Scientist: How does the starting nanobody sit on this DUF2218 domain-containing protein from Hyphomicrobiales?

The target is: MAIQSRTLIQTDHASKYLQQLAKHWSHKLADLTFDETTAHIPFRQGVILDMFANKDALEVQFITTDEDDALKMEGVFDRHLERFAFRETLHIDWHRKTLA

The starting binder is: QVQLQESGGGLVQAGGSLRLSCAASAADFDNYPVGWYRQAPGKERAAAAAAIFFFFGGAADSVKGRFTISRDNAKNTVYLQMNSLKPEDTAVYYCAARFIFNSGRLYWGQGTQVTVSS

The predicted pose of the binder on its target:
């Protein structure tokens, strides 16, 4: 069983934030891949962050193993993004779905 | 992996409607979110096609209220209903998909041309 957490974050700086986040985590994670528009960040078994940068928005998905882990990882993402996005206020609204 | 094929493009008068289809070959299509993109004529390829429907929900402001998306998982197909078409909607339209459990690669259709005459 897996939990999907997703959000669409409106910003003109989606690629910048994507790359900053991915580069930050690349120091600890061997299987992480990213470019200017796409990041795939496997934190551990069953816990995966994916991001896609568009001109006007950053699409974000976490896959996690249960709701407690979903809440934790959403918080990890929010805190890290807020540190990089200190010059603007971003509206992050997570939506969860249990995957079959 | 998935293969995508768009259809339903063509020439239409301003104010008209078209429905595009995106047919997918995938055993587990339920796990492939689909987005829609378009590339207007004369735009640089390096700027990439602009998203009009995002993979995880939401639509670009330029199409809100005029375009809608629907999905039929039994037919492995996503539809883009385009109403109140304007000349600025003229573009090549692409569907794209990713796999939610092994994502990092987009799968693109080949595109279908929509031309809106004034």
């Amino acid at each position: 069983m897996a939990i999907q957490s997703r959000t669409l974050i409106q910003t003109d700086h989606a690629s910048k934030y994507l790359q900053q986040l991915a580069k930050h985590w690349s120091h600890k994670l061997a299987d992480l891949t990213f470019d200017e528009t796409t990041a795939h960040i496997p934190f551990r078994q069953g816990v995966i962050l994916d991001m896609f940068a568009n001109k006007d928005a950053l699409e974000v998905q976490f896959i996690t193993t249960d709701e407690d882990d979903a809440l934790k990882m959403e918080g990890v993402f929010d805190r890290h993004l807020e540190r990089f996005a200190f010059r603007e206020t971003l509206h992050i609204d997570w939506h969860r779905k249990t995957l079959a | 992996q998935v293969q995508l094929q768009e259809s339903g493009g063509g020439l239409v008068q301003a104010g008209g409607s078209l429905r595009l289809s995106c047919a997918a070959s995938a055993a587990d299509f339920d796990n492939y979110p689909v987005g829609w993109y378009r590339q207007a004529p004369g735009k640089e390829r390096a700027a990439a096609a602009a998203a009009i429907f995002f993979f995880f929900g939401g639509a670009a402001d330029s199409v809100k209220g005029r375009f809608t998306i629907s999905r039929d998982n039994a037919k492995n197909t996503v539809y883009l209903q385009m109403n109140s078409l304007k000349p600025e909607d003229t573009a090549v339209y692409y569907c794209a998909a990713r796999f939610i459990f092994n994502s990092g690669r987009l799968y693109w259709g080949q595109g279908t041309q929509v031309t809106v005459s004034s």

Colleague: It lies against the target's strands. Numbering each chain sequentially, the binder's CDR2 residues F54, F55 and F56 cover a patch around target R6, L8 and E59. In CDR3, I100 and F101 rest on target L99, and S103 hydrogen-bonds to target D50. These structures and all the binding effects, however believable, are computed rather than measured.

Scientist: What does F54T do in CDR2?

Colleague: It underperforms in silico. The phenylalanine lies against target L8, N54, A57 and E59, whereas the threonine variant has no reliable placement. A short, polar side chain probably cannot fill that space.

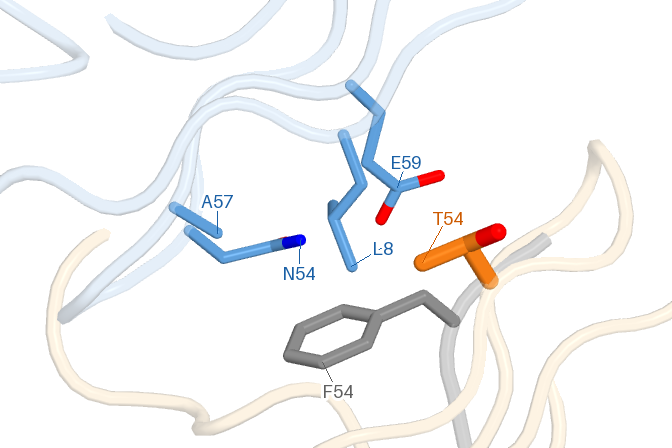
Binder swap F54T beside target L8, N54, A57 and E59, with the old side chain gray, the new one orange and target residues blue. These views use one predicted model apiece and draw its polar contacts as dashes; the discussion ignores those that don't recur across predictions.

Scientist: And G104Q in CDR3?

Colleague: That is expected to enhance affinity. Glycine only grazes target T38 and D50. Glutamine reaches target H40 and hydrogen-bonds to the target backbone at A39, so its length and amide tip seem to suit this spot. It enters the working design.

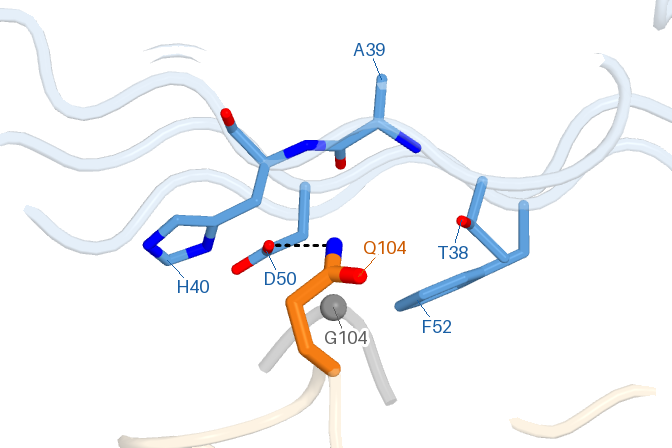
G104Q with target T38, A39, H40 and D50.

Scientist: What about F55R together with R98F?

Colleague: The pair is expected to reduce affinity sharply. Binder F55 normally meets target E59 through packing and a backbone hydrogen bond, while binder R98 leans on target F52. The variant yields no trustworthy pose, and this result alone cannot separate the swaps.

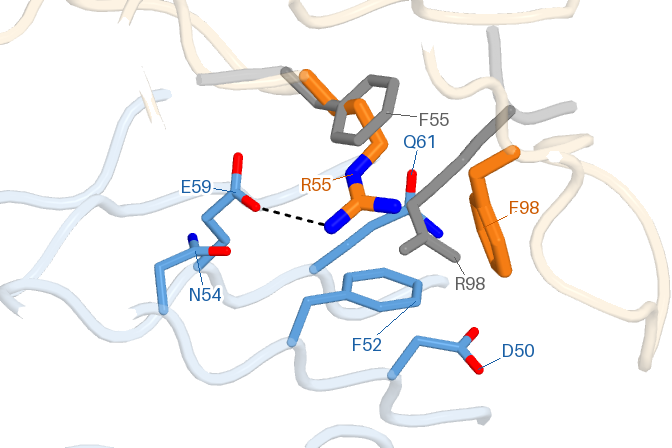
F55R and R98F near target D50, F52 and E59.

Scientist: How does F54P fare?

Colleague: It underperforms the working design in silico. Proline just brushes target E59, giving up the phenylalanine's broad contact. Binder F55 gains target F52, but binder F56 loses its packing on target F52, E59 and V60. Proline's constrained backbone may disturb its neighbours.

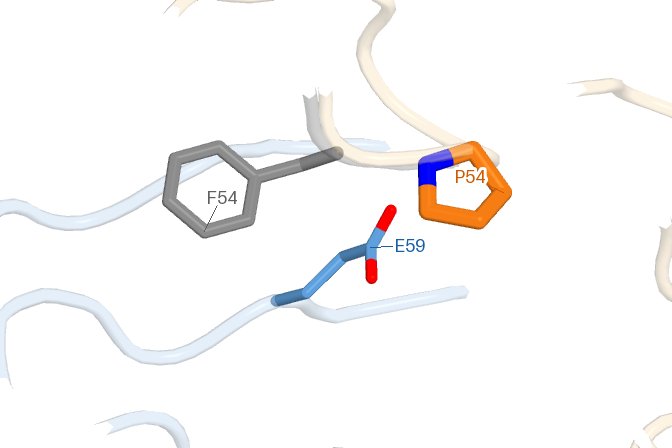
F54P near target E59, with the old binder overlaid on the new pose.

Scientist: Suppose the swap is F55H.

Colleague: Predicted affinity is essentially unchanged, and F55 stays. Histidine drops the packing on target E59 but keeps the backbone hydrogen bond to it, suggesting that this packing contributes little.

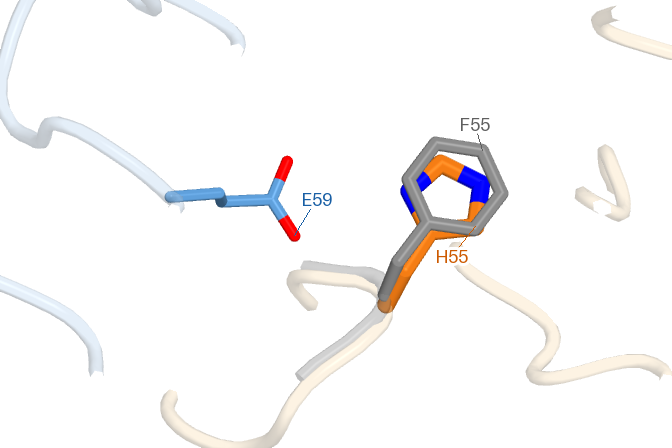
F55H beside target E59.

Scientist: What happens with R98A in CDR3?

Colleague: It underperforms badly in silico. Alanine still touches target F52, but the binder shifts. Binder F55 and L106 gain that ring, while binder F54 loses target N54 and A57, and binder I100 loses target L99. Arginine's bulk may help seat both loops.

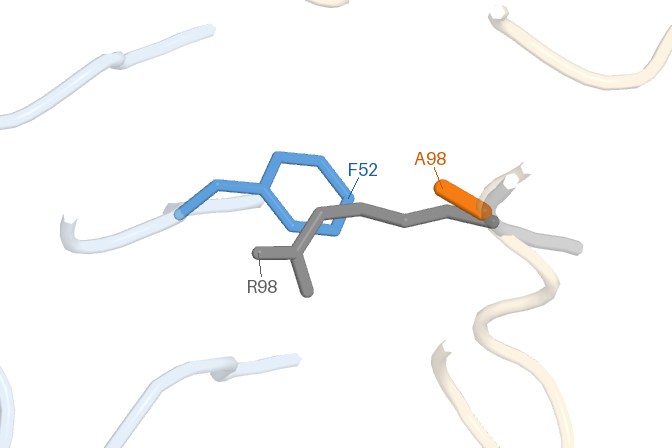
R98A near target F52, with the old binder overlaid on the new pose.

Scientist: And S103N combined with Q104H?

Colleague: Together they are expected to reduce affinity. Asparagine sits against target D50 and F52 as serine does. Histidine loses glutamine's bond to the target A39 backbone and only skims target T33 and H40. That loss is a plausible cause, though neither swap is tested alone.

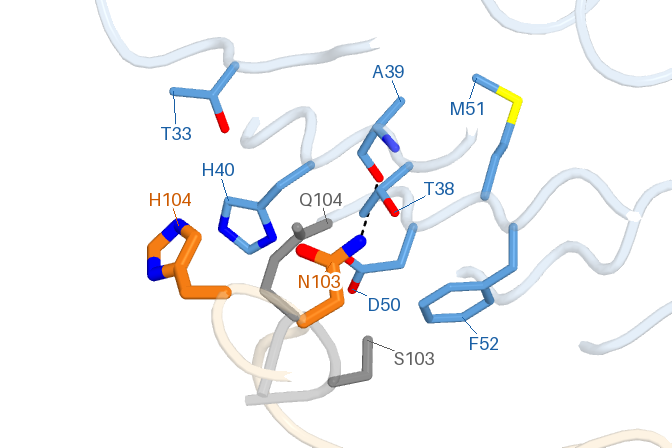
S103N and Q104H with target T33, A39, H40, D50 and F52.

Scientist: Does N102G change anything?

Colleague: It underperforms in silico, although the asparagine has no stable target contact and glycine hardly reaches target H40. Binder R98 gains a salt bridge to target D50, binder Q104 trades target H40 for T33, and binder I100 loses target L99. Glycine may loosen CDR3, but these mixed changes give no clear explanation.

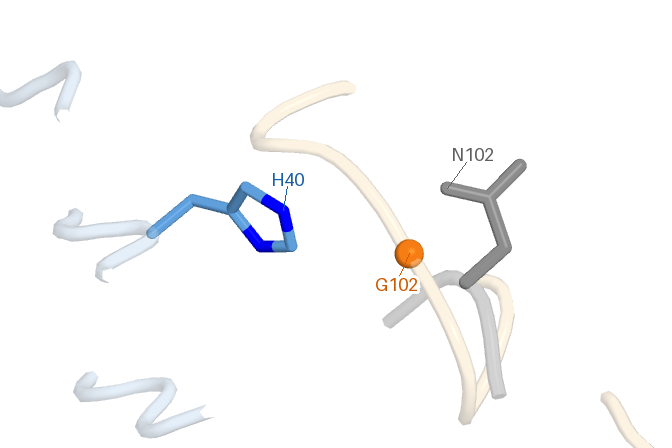
N102G near target H40.

Scientist: What does R98F do by itself?

Colleague: It performs about level in silico, so R98 stays. Phenylalanine keeps the contact with target F52, binder F55 and L106 join it there, and binder A51 meets target N54. Beside the alanine result, this suggests size matters more than charge. It also implicates F55R, alone or in combination, in the earlier pair's decline.

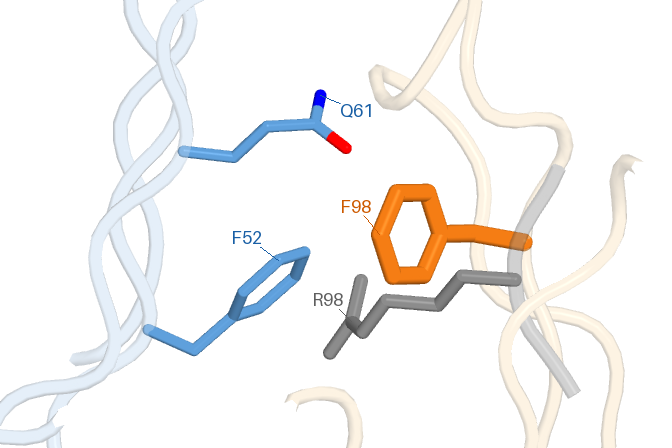
R98F with target F52 and Q61.

Scientist: How about G57Y in CDR2?

Colleague: Affinity is expected to be greatly reduced. Glycine scarcely meets target L8, whereas tyrosine lies along target R6, T7 and L8 and hydrogen-bonds to the T7 backbone. But the binder moves: its F54 loses target N54, and its F56 loses target F52 and the backbone bond to target E59. The ring apparently fits at its neighbours' expense.

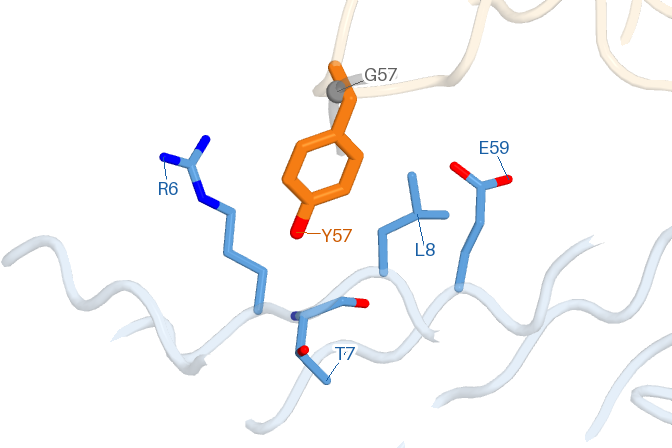
G57Y with target R6, T7, L8 and E59.

Scientist: And I100R in CDR3?

Colleague: That variant underperforms by a wide margin in silico. The backbone bond to target Q61 survives, but packing on target L99 disappears, and the altered pose takes binder F54 off target A57. A charged side chain is probably a poor partner for that leucine.

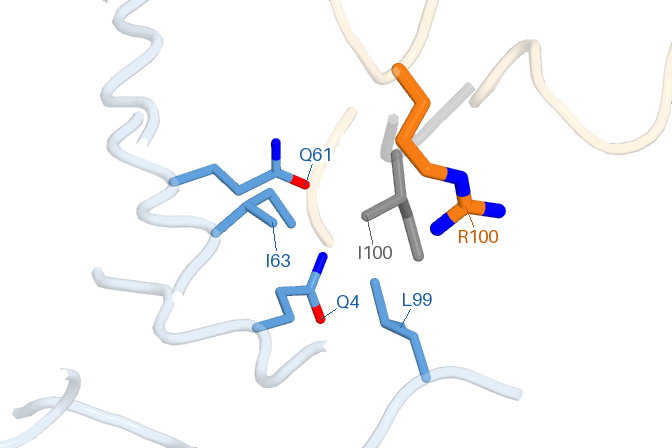
I100R with target Q61, I63 and L99.

Scientist: What comes of S103A?

Colleague: It outperforms in silico and joins Q104 in the working design. Both residues rest against target D50 and F52, so contacts alone don't explain the gain. Serine's initial hydrogen bond is already absent by this stage, and a methyl group may be easier to bury than an unpaired hydroxyl.

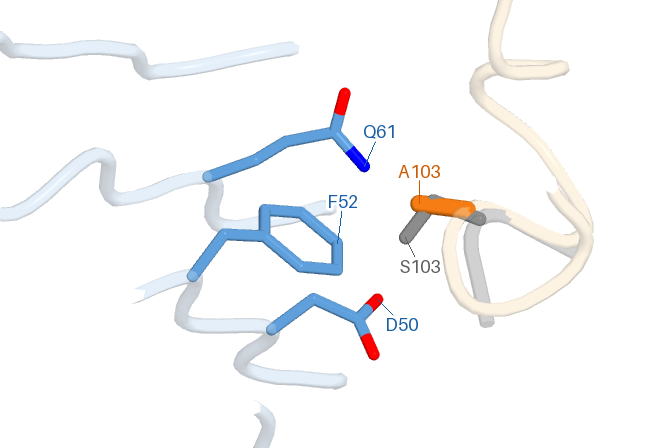
S103A with target D50, F52 and Q61.

Scientist: What about F54L with F56W in CDR2?

Colleague: This pair is expected to enhance affinity, and both swaps carry forward. Leucine leaves target L8 and adds F52 and A53, keeping N54, A57 and E59. Tryptophan retains target R6 and E59, including the backbone bond, but releases F52, V60 and Q61. Binder F55 stops packing on target E59.

The repositioned binder also engages its framework: A46 forms a backbone bond to target T37, while A48 and A49 meet target N54 and K55. That broader footprint may explain the pair's gain.

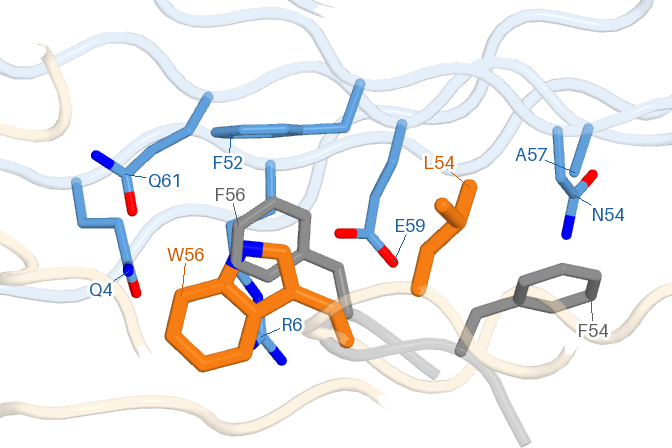
F54L and F56W with target R6, F52, N54, A57, E59 and Q61.

Scientist: What if L54F restores the phenylalanine while W56 remains?

Colleague: It underperforms heavily in silico. The ring returns to target L8, leaving F52 and A53. Binder F55 regains packing on target E59 and binder W56 reaches target Q61, but those new framework contacts vanish. Alongside tryptophan, leucine therefore seems necessary for the broader fit.

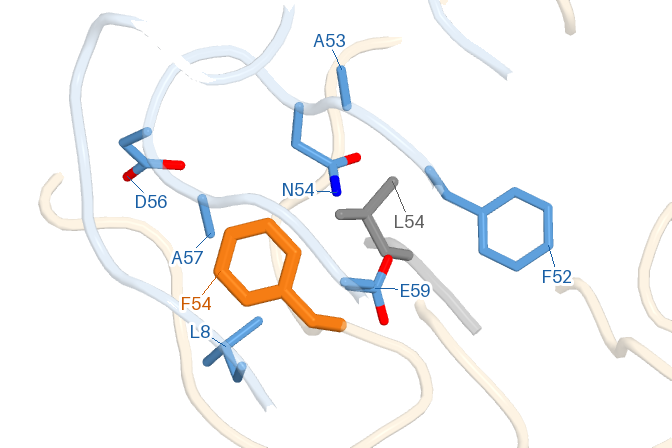
L54F with target L8, F52, A53, N54, A57 and E59.

Scientist: And I100G plus L106F in CDR3?

Colleague: They are expected to reduce affinity substantially. In the working design, binder I100 engages target Q61 and L99, and binder L106 lies on target F52. The variant has no dependable pose. Lost hydrophobic packing, a floppier loop or crowding by the new ring could each contribute.

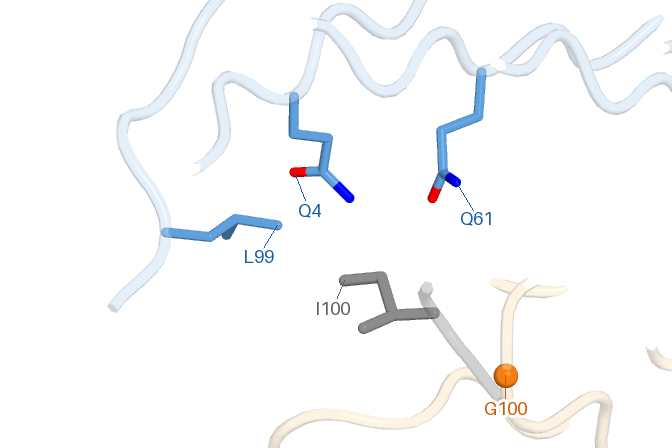
I100G near target Q4, Q61 and L99, with the variant overlaid on the earlier design's pose.

Scientist: How do L54G and R98I do together?

Colleague: In silico, they underperform severely. Glycine gives up leucine's packing and merely grazes target L8 and E59. Binder R98 by now has a salt bridge to target D50, a hydrogen bond to target Q61 and packing on target F52, whereas isoleucine only brushes target T38 and F52. The pose slides, bringing binder Y37 onto target F52 and E59 but breaking the framework contacts at A46, A48 and A49. Either swap could be responsible.

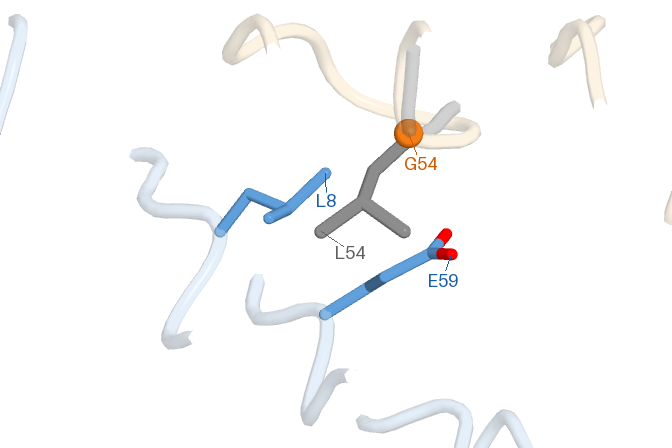
L54G near target L8 and E59, with the old binder overlaid on the new pose.

Scientist: What does W56E do?

Colleague: It is expected to reduce affinity steeply. Tryptophan's packing on target R6 and E59 goes, as does its backbone bond to E59. The binder adopts another pose, where glutamate makes only a backbone bond to target R6. Losing the ring and introducing a negative charge near target E59 may both hurt.

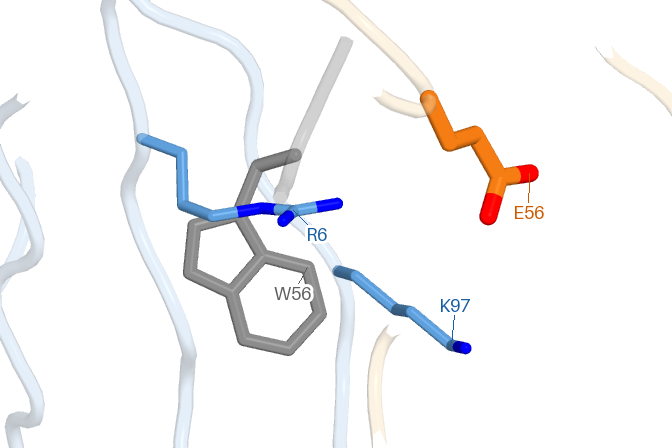
W56E near target R6 and K97, with the old binder overlaid on the new pose.

Scientist: Which design comes out best overall?

Colleague: The one carrying F54L, F56W, S103A and G104Q. It far outperforms the start in silico, with a confidently predicted interface.

Its sequence is: QVQLQESGGGLVQAGGSLRLSCAASAADFDNYPVGWYRQAPGKERAAAAAAIFLFWGGAADSVKGRFTISRDNAKNTVYLQMNSLKPEDTAVYYCAARFIFNAQRLYWGQGTQVTVSS

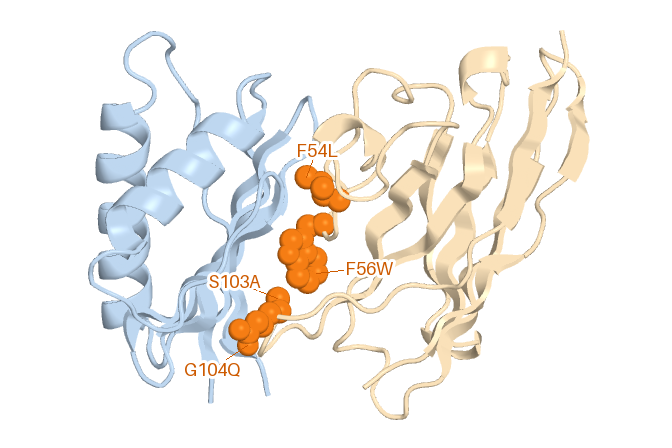
The final complex, with the target pale blue, the binder pale orange and side chains that differ from the start as orange spheres.

Scientist: So what does this target want from a binder?

Colleague: The predictions favor nonpolar packing around target F52, supported by backbone hydrogen bonds from binder residues 55 to 58 to target E59. In CDR2, that means leucine at 54 paired with tryptophan at 56, which rests on target R6 and lets the framework stay in contact. Position 55 accepts phenylalanine or histidine, and 57 is better left as glycine than enlarged to tyrosine.

In CDR3, they favor a large side chain at binder 98: arginine reaches target D50, F52 and Q61, though phenylalanine does as well in an earlier design. Hydrophobic I100 belongs against target L99, small A103 against target D50 and F52, and Q104 against target H40, although its bond to target A39 does not persist. Binder N102 is worth keeping, perhaps for loop shape.

The swaps to avoid in the binder are threonine or proline at 54, phenylalanine there alongside W56, glutamate at 56, alanine at 98 and arginine at 100. Added contacts appear to help only when the rest of the interface stays well seated.